# Substitutions in an antibody Fv against glutaredoxin 1

The target was glutaredoxin 1 from Pseudomonadota: MITVYTKDFCPFCVQAKKQLDTMGFEYKEINIEADAKTRNWLIEQGHRTMPQIYHNGKLLVEGGAQGLAKLTEDEIRTLTGEFDFDISMKL

The starting Fv, numbered sequentially along each chain, was: VH: QVQLQESGGDLVKPGGSLRLSCAASGFSISDYGMNWVRQAPGKGLEWLSSIIIIFNMINYADSVKGRFTISRDNAKNSLYLQMNSLRAEDTAVYYCARAELTEDGVLVIDYWGQGTLVTVSS VL: QSALTQPPSASGSPGQSVTISCTGTSSDVEKLRYVSWYQQHPGKAPKLMIYEVSKRPSGVPDRFSGSKSGNTASLTVSGLQAEDEADYFCSSLATATTFVFGGGTKLTVL

Modelled complex:
């Protein structure tokens, strides 16, 4: 399950969700404005900006929405395990 | 220095068309949110439209949707507003305005042009 | 269209403080989260004075301050000077990428 961590009034969050919607990926959105525990957890992971995109509790891509924008649909499928590849082989 | 210069304001009849231009200097419009905002005589400001190139986003206020079209030419560093089916209530000074992302990742309009007057009258 | 309500006028004497309010409806509380204030002298472009409720851009005097309480944002101008006489507009994000403005307040320095 892809999780997109968002905040209110975030143009990059809108961009990331639009990309995943257009490519046909399902995702869970967690808005940190109402979830202090999740916000603190993201800070502990070293994150200071939104969005952050995770898959099954692990960071899917560095660089948030801009990093996600560099990925093709097939690259995202590879990273989420929809192809039978080791995630470390993301060339 | 950031500068924005609007042009193309004129007197037009209801139902007419007009195209506004905004020449930008001191920054690349490709890196910012570019906006049109108008101010009717003696009234407040009304946001009309934005184009935000890096997000591939164009937005319109309901009052102008379907009649106005925002566009840009990156090579000329210029923003445009095509206005069709003009009405008397479109009479206003039209401003070009730049929006930047703050450190918190939200948009703020930080620079404005001097405006160009559009008058729609019989 | 104004989703933000401002008093049409405000006044004060030189050296005094004046506060200009900007109020949304209860359904518009999110629209007040990132409030900006603009000063507009007659015949001039608006100038950004305050953003994100209380932050001042470089070059704006610290006698201009912003705050928010509940559904109301405020611009306070302390130590009023003659050049502070202008129209003041509040603005907020309506969405991540769209804006709304208040109707404006004409500040007179008596």
């Amino acid at each position: 399950m892809i999780t997109v961590y968002t905040k209110d009034f975030c143009p990059f969050c809108v961009q990331a969700k639009k990309q995943l919607d257009t490519m046909g990926f399902e995702y869970k959105e967690i808005n940190i404005e109402a979830d202090a525990k999740t916000r603190n957890w993201l800070i502990e992971q070293g994150h200071r900006t939104m969005p952050q995109i995770y898959h099954n509790g692990k960071l899917l891509v560095e660089g948030g929405a801009q990093g996600l924008a560099k990925l093709t649909e097939d690259e995202i499928r590879t990273l989420t395990g929809e192809f039978d590849f080791d995630i470390s082989m993301k060339l | 220095q950031v500068q924005l210069q609007e042009s193309g304001g004129d007197l037009v009849k209801p139902g007419g068309s007009l195209r506004l231009s905004c020449a930008a200097s001191g920054f690349s419009i490709s890196d910012y949110g570019m906006n049109w905002v108008r101010q009717a005589p003696g009234k407040g400001l009304e946001w009309l439209s934005s184009i935000i190139i890096i997000f591939n986003m164009i937005n319109y206020a309901d009052s102008v949707k379907g009649r106005f079209t925002i566009s840009r030419d990156n090579a000329k560093n210029s923003l445009y507003l095509q206005m069709n089916s003009l009405r008397a209530e479109d009479t206003a000074v039209y401003y070009c305005a730049r929006a930047e992302l703050t450190e918190d990742g939200v948009l703020v309009i930080d620079y404005w042009g001097q405006g160009t007057l559009v008058t729609v009258s019989s | 269209q104004s989703a933000l309500t401002q008093p049409p006028s405000a006044s004060g004497s030189p050296g005094q403080s004046v506060t200009i309010s900007c109020t949304g409806t209860s359904s518009d509380v999110e629209k007040l989260r990132y409030v900006s204030w603009y000063q507009q002298h007659p015949g001039k472009a608006p100038k950004l004075m305050i953003y994100e409720v209380s932050k001042r851009p470089s070059g704006v005097p610290d006698r201009f301050s912003g705050s928010k309480s509940g559904n109301t944002a405020s611009l306070t101008v302390s130590g009023l000077q003659a050049e502070d006489e202008a129209d003041y507009f509040c603005s907020s994000l309506a969405t991540a990428t769209t804006f709304v403005f208040g109707g404006g307040t004409k500040l007179t320095v008596l």

Nothing was measured in the laboratory; all structures and effects on binding were computed.

## 1. Light-chain L93Q and T95S

Light-chain L93 rested against target F9, which light-chain T95 only grazed. Together, L93Q and T95S were predicted to be deleterious and were dropped. The candidate could not be placed reliably on the target. Polar glutamine may have suited the aromatic ring less than leucine did, but either substitution could have been responsible.

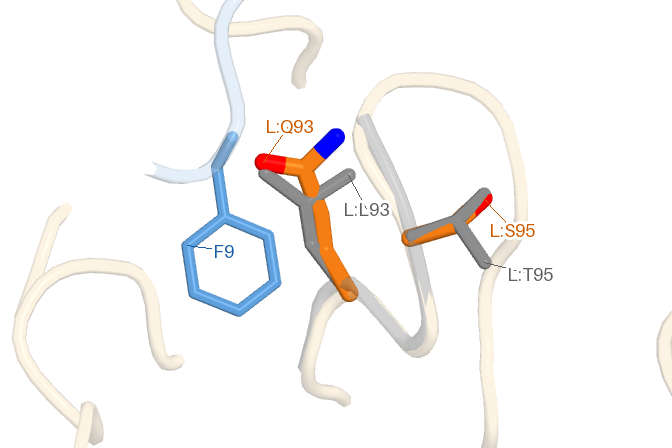
Light-chain L93Q and T95S are shown beside target F9, with old side chains gray, new ones orange and target residues blue. Only one of the repeated predictions is pictured each time, with dashes for its possible hydrogen bonds; the text counts only contacts that most of the models share.

## 2. Light-chain E30L

E30L removed the charge from a light-chain glutamate that lay against target F9. The substitution was predicted to be neutral and was not kept. Leucine scarcely reached the ring, suggesting that added hydrophobicity had little to work with here.

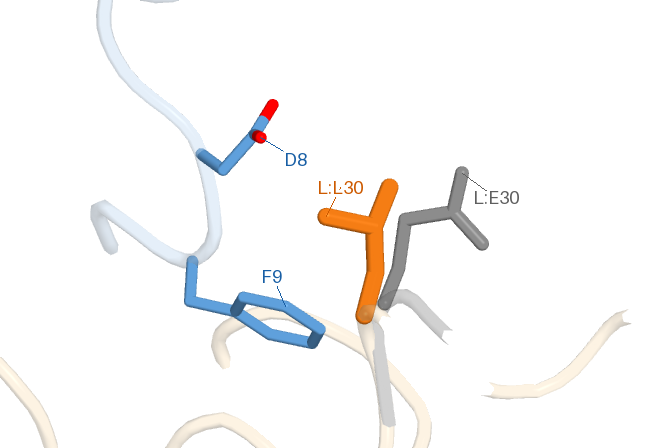
Light-chain E30L is shown with target D8 and F9.

## 3. Light-chain T95I

Light-chain T95, at the fringe of target F9, became the larger, nonpolar isoleucine. The modelled interface deteriorated sharply, and threonine stayed. No dependable binding geometry emerged. The slight original contact did not explain so large an effect, although threonine may have supported the shape of CDR-L3.

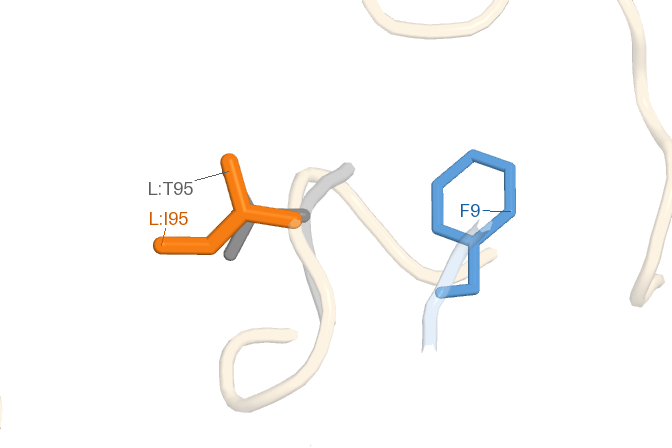
Light-chain T95I is shown near target F9.

## 4. Light-chain A96Y

A96Y put an aromatic ring where a light-chain alanine nestled against target F9, C10 and P11. This was expected to reduce affinity greatly, so alanine remained. The candidate's placement was uncertain, but a space that suited a methyl group probably could not hold tyrosine.

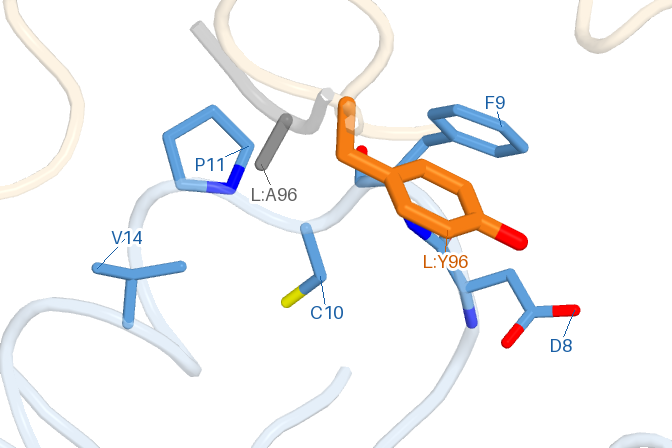
Light-chain A96Y is overlaid on the earlier design's pose, with target D8, F9, C10, P11 and V14.

## 5. Light-chain K31M and A94I

K31M and A94I changed two light-chain residues that only brushed target F9. The pair was predicted to be neutral and was set aside. M31 made no lasting target contact and I94 remained marginal to F9, so neither seemed to bury much new surface.

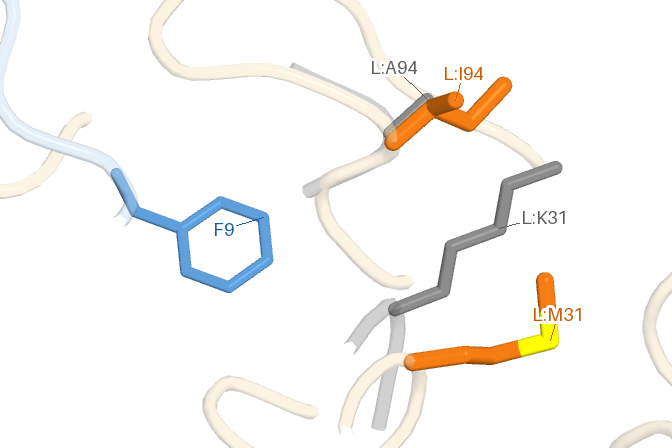
Light-chain K31M and A94I are shown with target F9.

## 6. Heavy-chain D104L

Heavy-chain D104, in CDR-H3, hydrogen-bonded to target K7 through its backbone. D104L was expected to leave affinity about the same, and aspartate was retained. Leucine made the same bond, which probably explained the tolerance, since backbone bonds need no particular side chain.

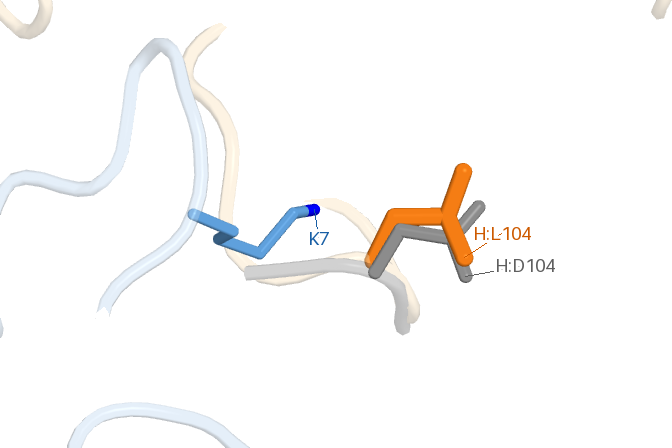
Heavy-chain D104L is shown beside target K7.

## 7. Heavy-chain L101Y

L101Y enlarged a heavy-chain leucine that pressed against target P11 and F12. It was expected to hurt and was discarded. No reliable arrangement of the complex was found. The longer, more rigid tyrosine may have fitted poorly against these two helical residues.

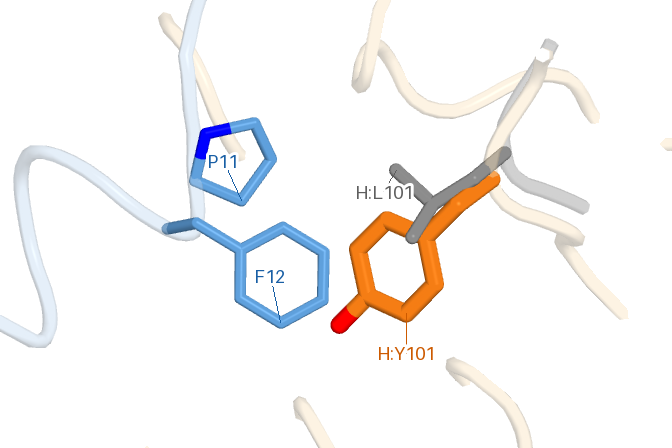
Heavy-chain L101Y is shown with target P11 and F12.

## 8. Heavy-chain L101I and light-chain Y34G

Heavy-chain L101I reshaped the side chain touching target P11 and F12, while light-chain Y34G removed a ring lying against target F9. The pair was predicted to be strongly deleterious and was rejected. The complex had no trustworthy geometry. Lost aromatic packing was a plausible cause, though isoleucine's different branching could also have mattered.

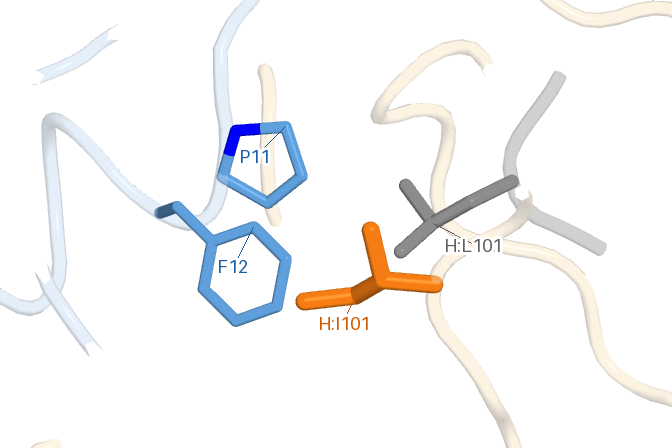
Heavy-chain L101I is shown with target P11 and F12.

## 9. Heavy-chain G105M and light-chain E30Q

Heavy-chain G105 skimmed target F9, C10 and P11, and light-chain E30 leaned on F9. With G105M and E30Q, the modelled interface fared about the same, and neither was adopted. M105 reached target F12, while Q30 held no consistent contact. The gain and loss may have cancelled, or both may have been unimportant.

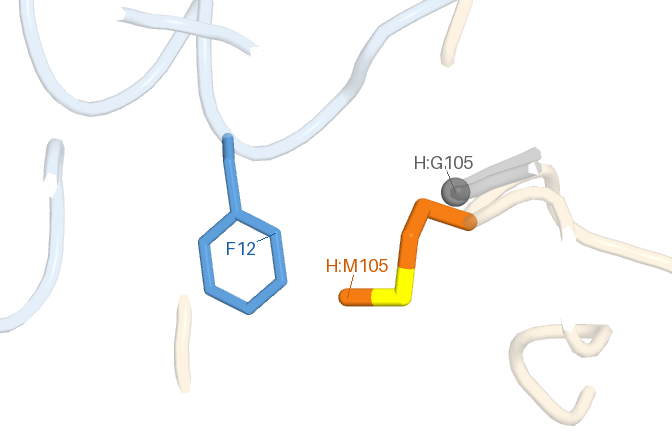
Heavy-chain G105M is shown beside target F12.

## 10. Light-chain E30R

E30R reversed the charge of the light-chain glutamate next to target F9. It was expected to enhance affinity, and this candidate became the working design. R30 formed a salt bridge with target D8. Because the leucine and glutamine candidates had removed the negative charge without benefit, the gain probably came from adding a positive partner for D8.

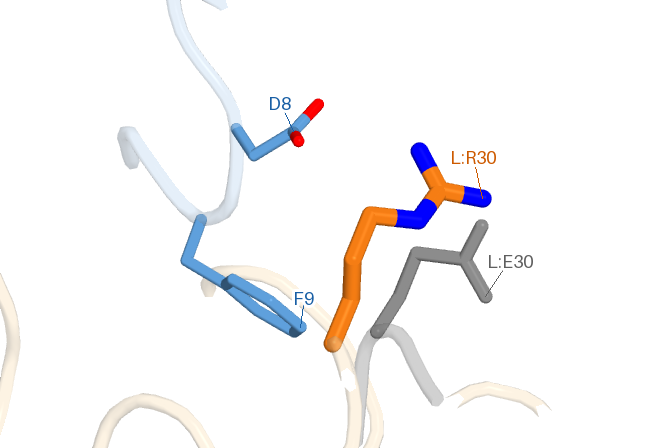
Light-chain E30R is shown with target D8 and F9.

## 11. Heavy-chain N56S and light-chain Y34D

Heavy-chain N56S shortened a CDR-H2 residue in faint contact with target K18, and light-chain Y34D replaced the ring against target F9. The modelled interface deteriorated severely, so the working design stood. The Fv could not be positioned with confidence. Aspartate, a poor partner for a phenyl ring, seemed the likelier cause, but it was not tested alone.

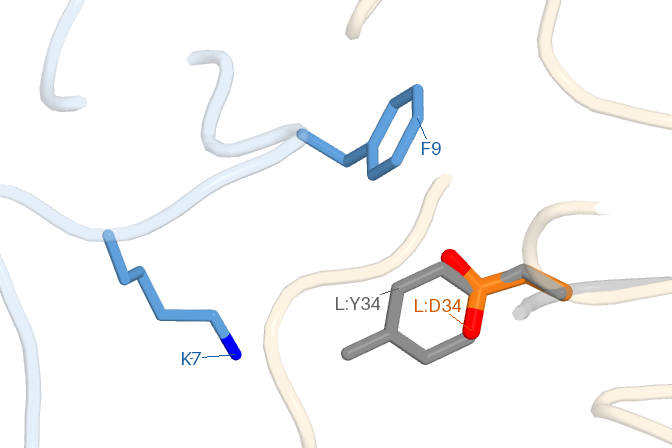
Light-chain Y34D is overlaid on the earlier design's pose, with target K7 and F9.

## 12. Heavy-chain I54A and light-chain L93P

Heavy-chain I54 lightly touched target Q15 and Q66, while light-chain L93 sat against target F9. I54A and L93P together were predicted to be beneficial, and both joined the working design.

A54 still grazed Q15, and P93 kept the F9 packing. Elsewhere, heavy-chain D104 gained a salt bridge with target K7 and light-chain K31 settled against F9, while light-chain R33 lost a salt bridge with target D8. Proline may have constrained CDR-L3 favorably while remaining nonpolar, but the credit could not be divided.

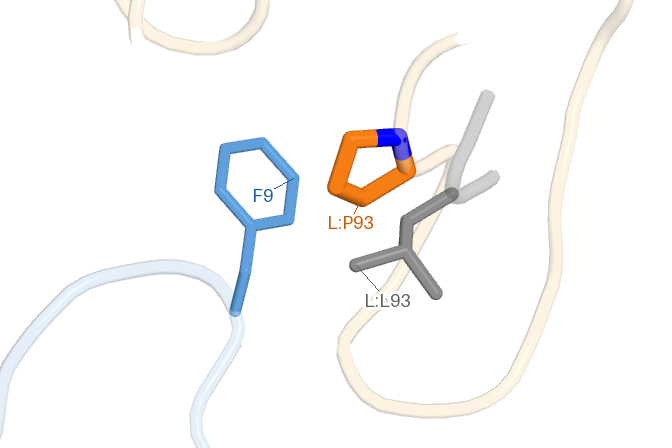
Light-chain L93P is shown beside target F9.

## 13. Heavy-chain L101Y and light-chain P93R

Heavy-chain L101Y, at the contact with target P11 and F12, was combined with light-chain P93R, at the contact with target F9. The pair was expected to hurt badly and was dropped. No credible bound arrangement emerged. L101Y alone had been less damaging in an earlier background, hinting that a long, charged side chain beside F9 added to the cost.

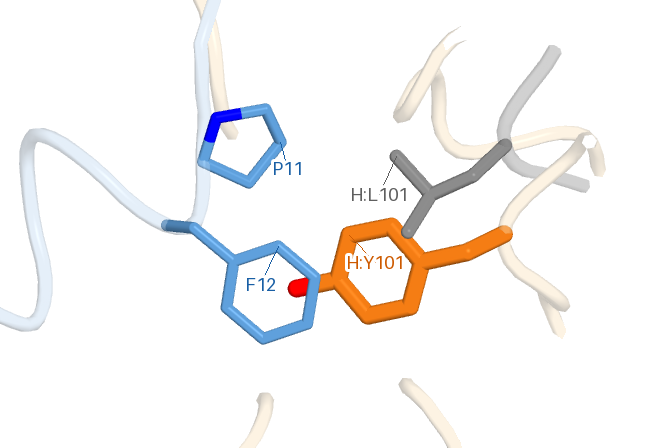
Heavy-chain L101Y is shown near target P11 and F12.

## 14. Light-chain K31F

K31F made an aromatic residue of the light-chain lysine now touching target F9. It was predicted to be neutral and was not carried forward. F31 also lay against F9. Light-chain R30 gained packing with target D8 and F9, and light-chain R33 recovered its D8 salt bridge, but heavy-chain D104 lost its bridge to target K7. These shifts may have offset one another.

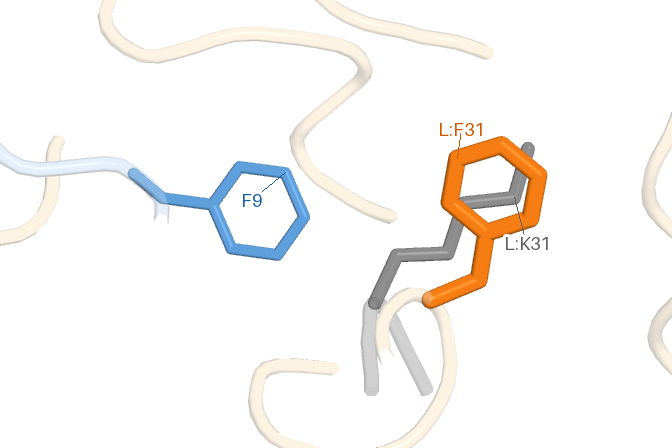
Light-chain K31F is shown with target F9.

## 15. Heavy-chain L101S and light-chain Y34R

Heavy-chain L101 covered target P11 and F12, while light-chain Y34 lay against target F9 and hydrogen-bonded to target K7. L101S with Y34R was expected to reduce affinity greatly, and both were discarded.

S101 had no persistent target contact. R34 still touched F9 and formed a salt bridge with target E33, but brought its positive charge close to K7. Lost hydrophobic packing, repulsion or both probably outweighed the new bridge.

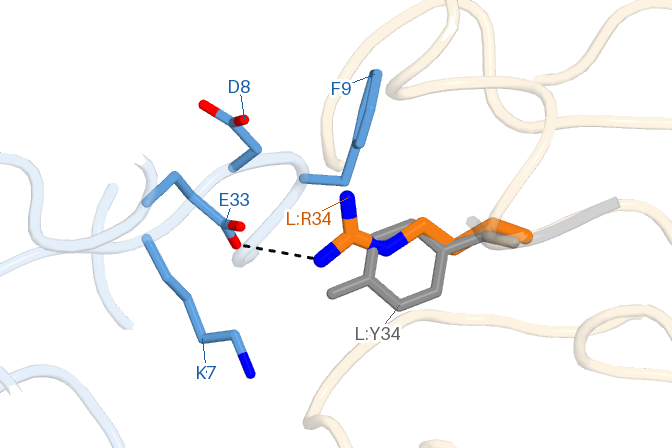
Light-chain Y34R is shown with target K7, D8, F9 and E33.

## 16. Light-chain K31R and T97Y

Light-chain K31 rested on target F9, and light-chain T97 on target P11. With K31R and T97Y, the modelled interface improved, and both entered the working design.

R31 stayed against F9, while Y97 spanned target P11 and V14. Light-chain Y34 gained packing and a hydrogen bond with target E33. Meanwhile, heavy-chain M57 lost its packing with target V14 and Q15, and heavy-chain D104 lost its salt bridge to target K7. Tyrosine's broader coverage of the helix may have helped, although its effect was not separated from arginine's.

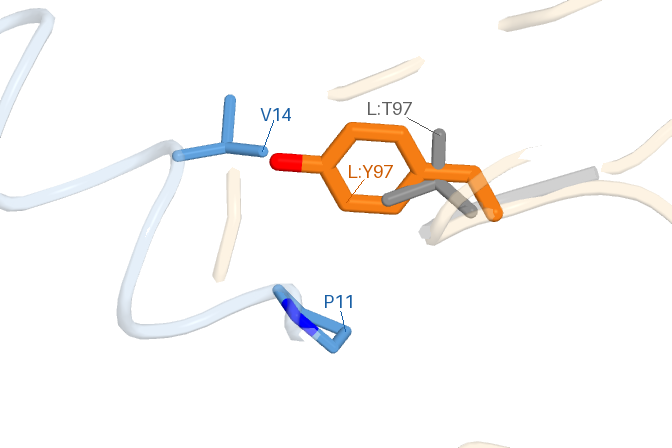
Light-chain T97Y is shown with target P11 and V14.

## The resulting design

Candidate 16 was the best overall, with a modelled interface far better than the starting one. It carried heavy-chain I54A and light-chain E30R, K31R, L93P and T97Y, and its complex was predicted with confidence.

Its sequence was: VH: QVQLQESGGDLVKPGGSLRLSCAASGFSISDYGMNWVRQAPGKGLEWLSSIIIAFNMINYADSVKGRFTISRDNAKNSLYLQMNSLRAEDTAVYYCARAELTEDGVLVIDYWGQGTLVTVSS VL: QSALTQPPSASGSPGQSVTISCTGTSSDVRRLRYVSWYQQHPGKAPKLMIYEVSKRPSGVPDRFSGSKSGNTASLTVSGLQAEDEADYFCSSPATAYTFVFGGGTKLTVL

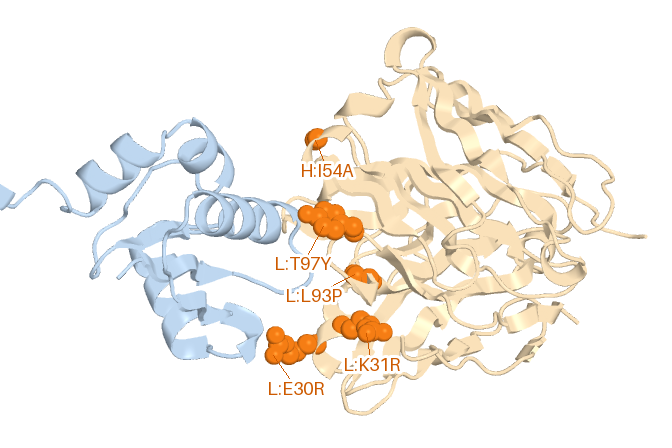
The whole final complex is shown with the target pale blue, the binder pale orange and side chains that differ from the start as orange spheres.

## What the predictions favored

The predictions favored close nonpolar packing around target F9, P11 and F12. Light-chain R31, Y34, P93 and A96 and heavy-chain V106 surrounded F9. Heavy-chain F55 and L101 covered P11 and F12, with heavy-chain L107 and light-chain Y97 also on P11. Among the residues tried, the preferences were leucine at heavy-chain 101 and, in the light chain, tyrosine at 34, threonine at 95 and a small alanine at 96. Support for light-chain P93 and Y97 came only from paired substitutions.

Around this patch, the predictions favored specific polar partners: arginine at light-chain 30 for target D8, with light-chain R33 bridging to target E33 and light-chain Y34 hydrogen-bonding to target K7 and E33. Adding hydrophobicity at light-chain 30, 31 or 94 or heavy-chain 104 or 105 brought no predicted gain.

The clearest changes to avoid were bulk at light-chain 96, isoleucine at light-chain 95 and tyrosine at heavy-chain 101. Paired substitutions also argued, less directly, against replacing light-chain Y34 or putting a polar or charged side chain at light-chain 93.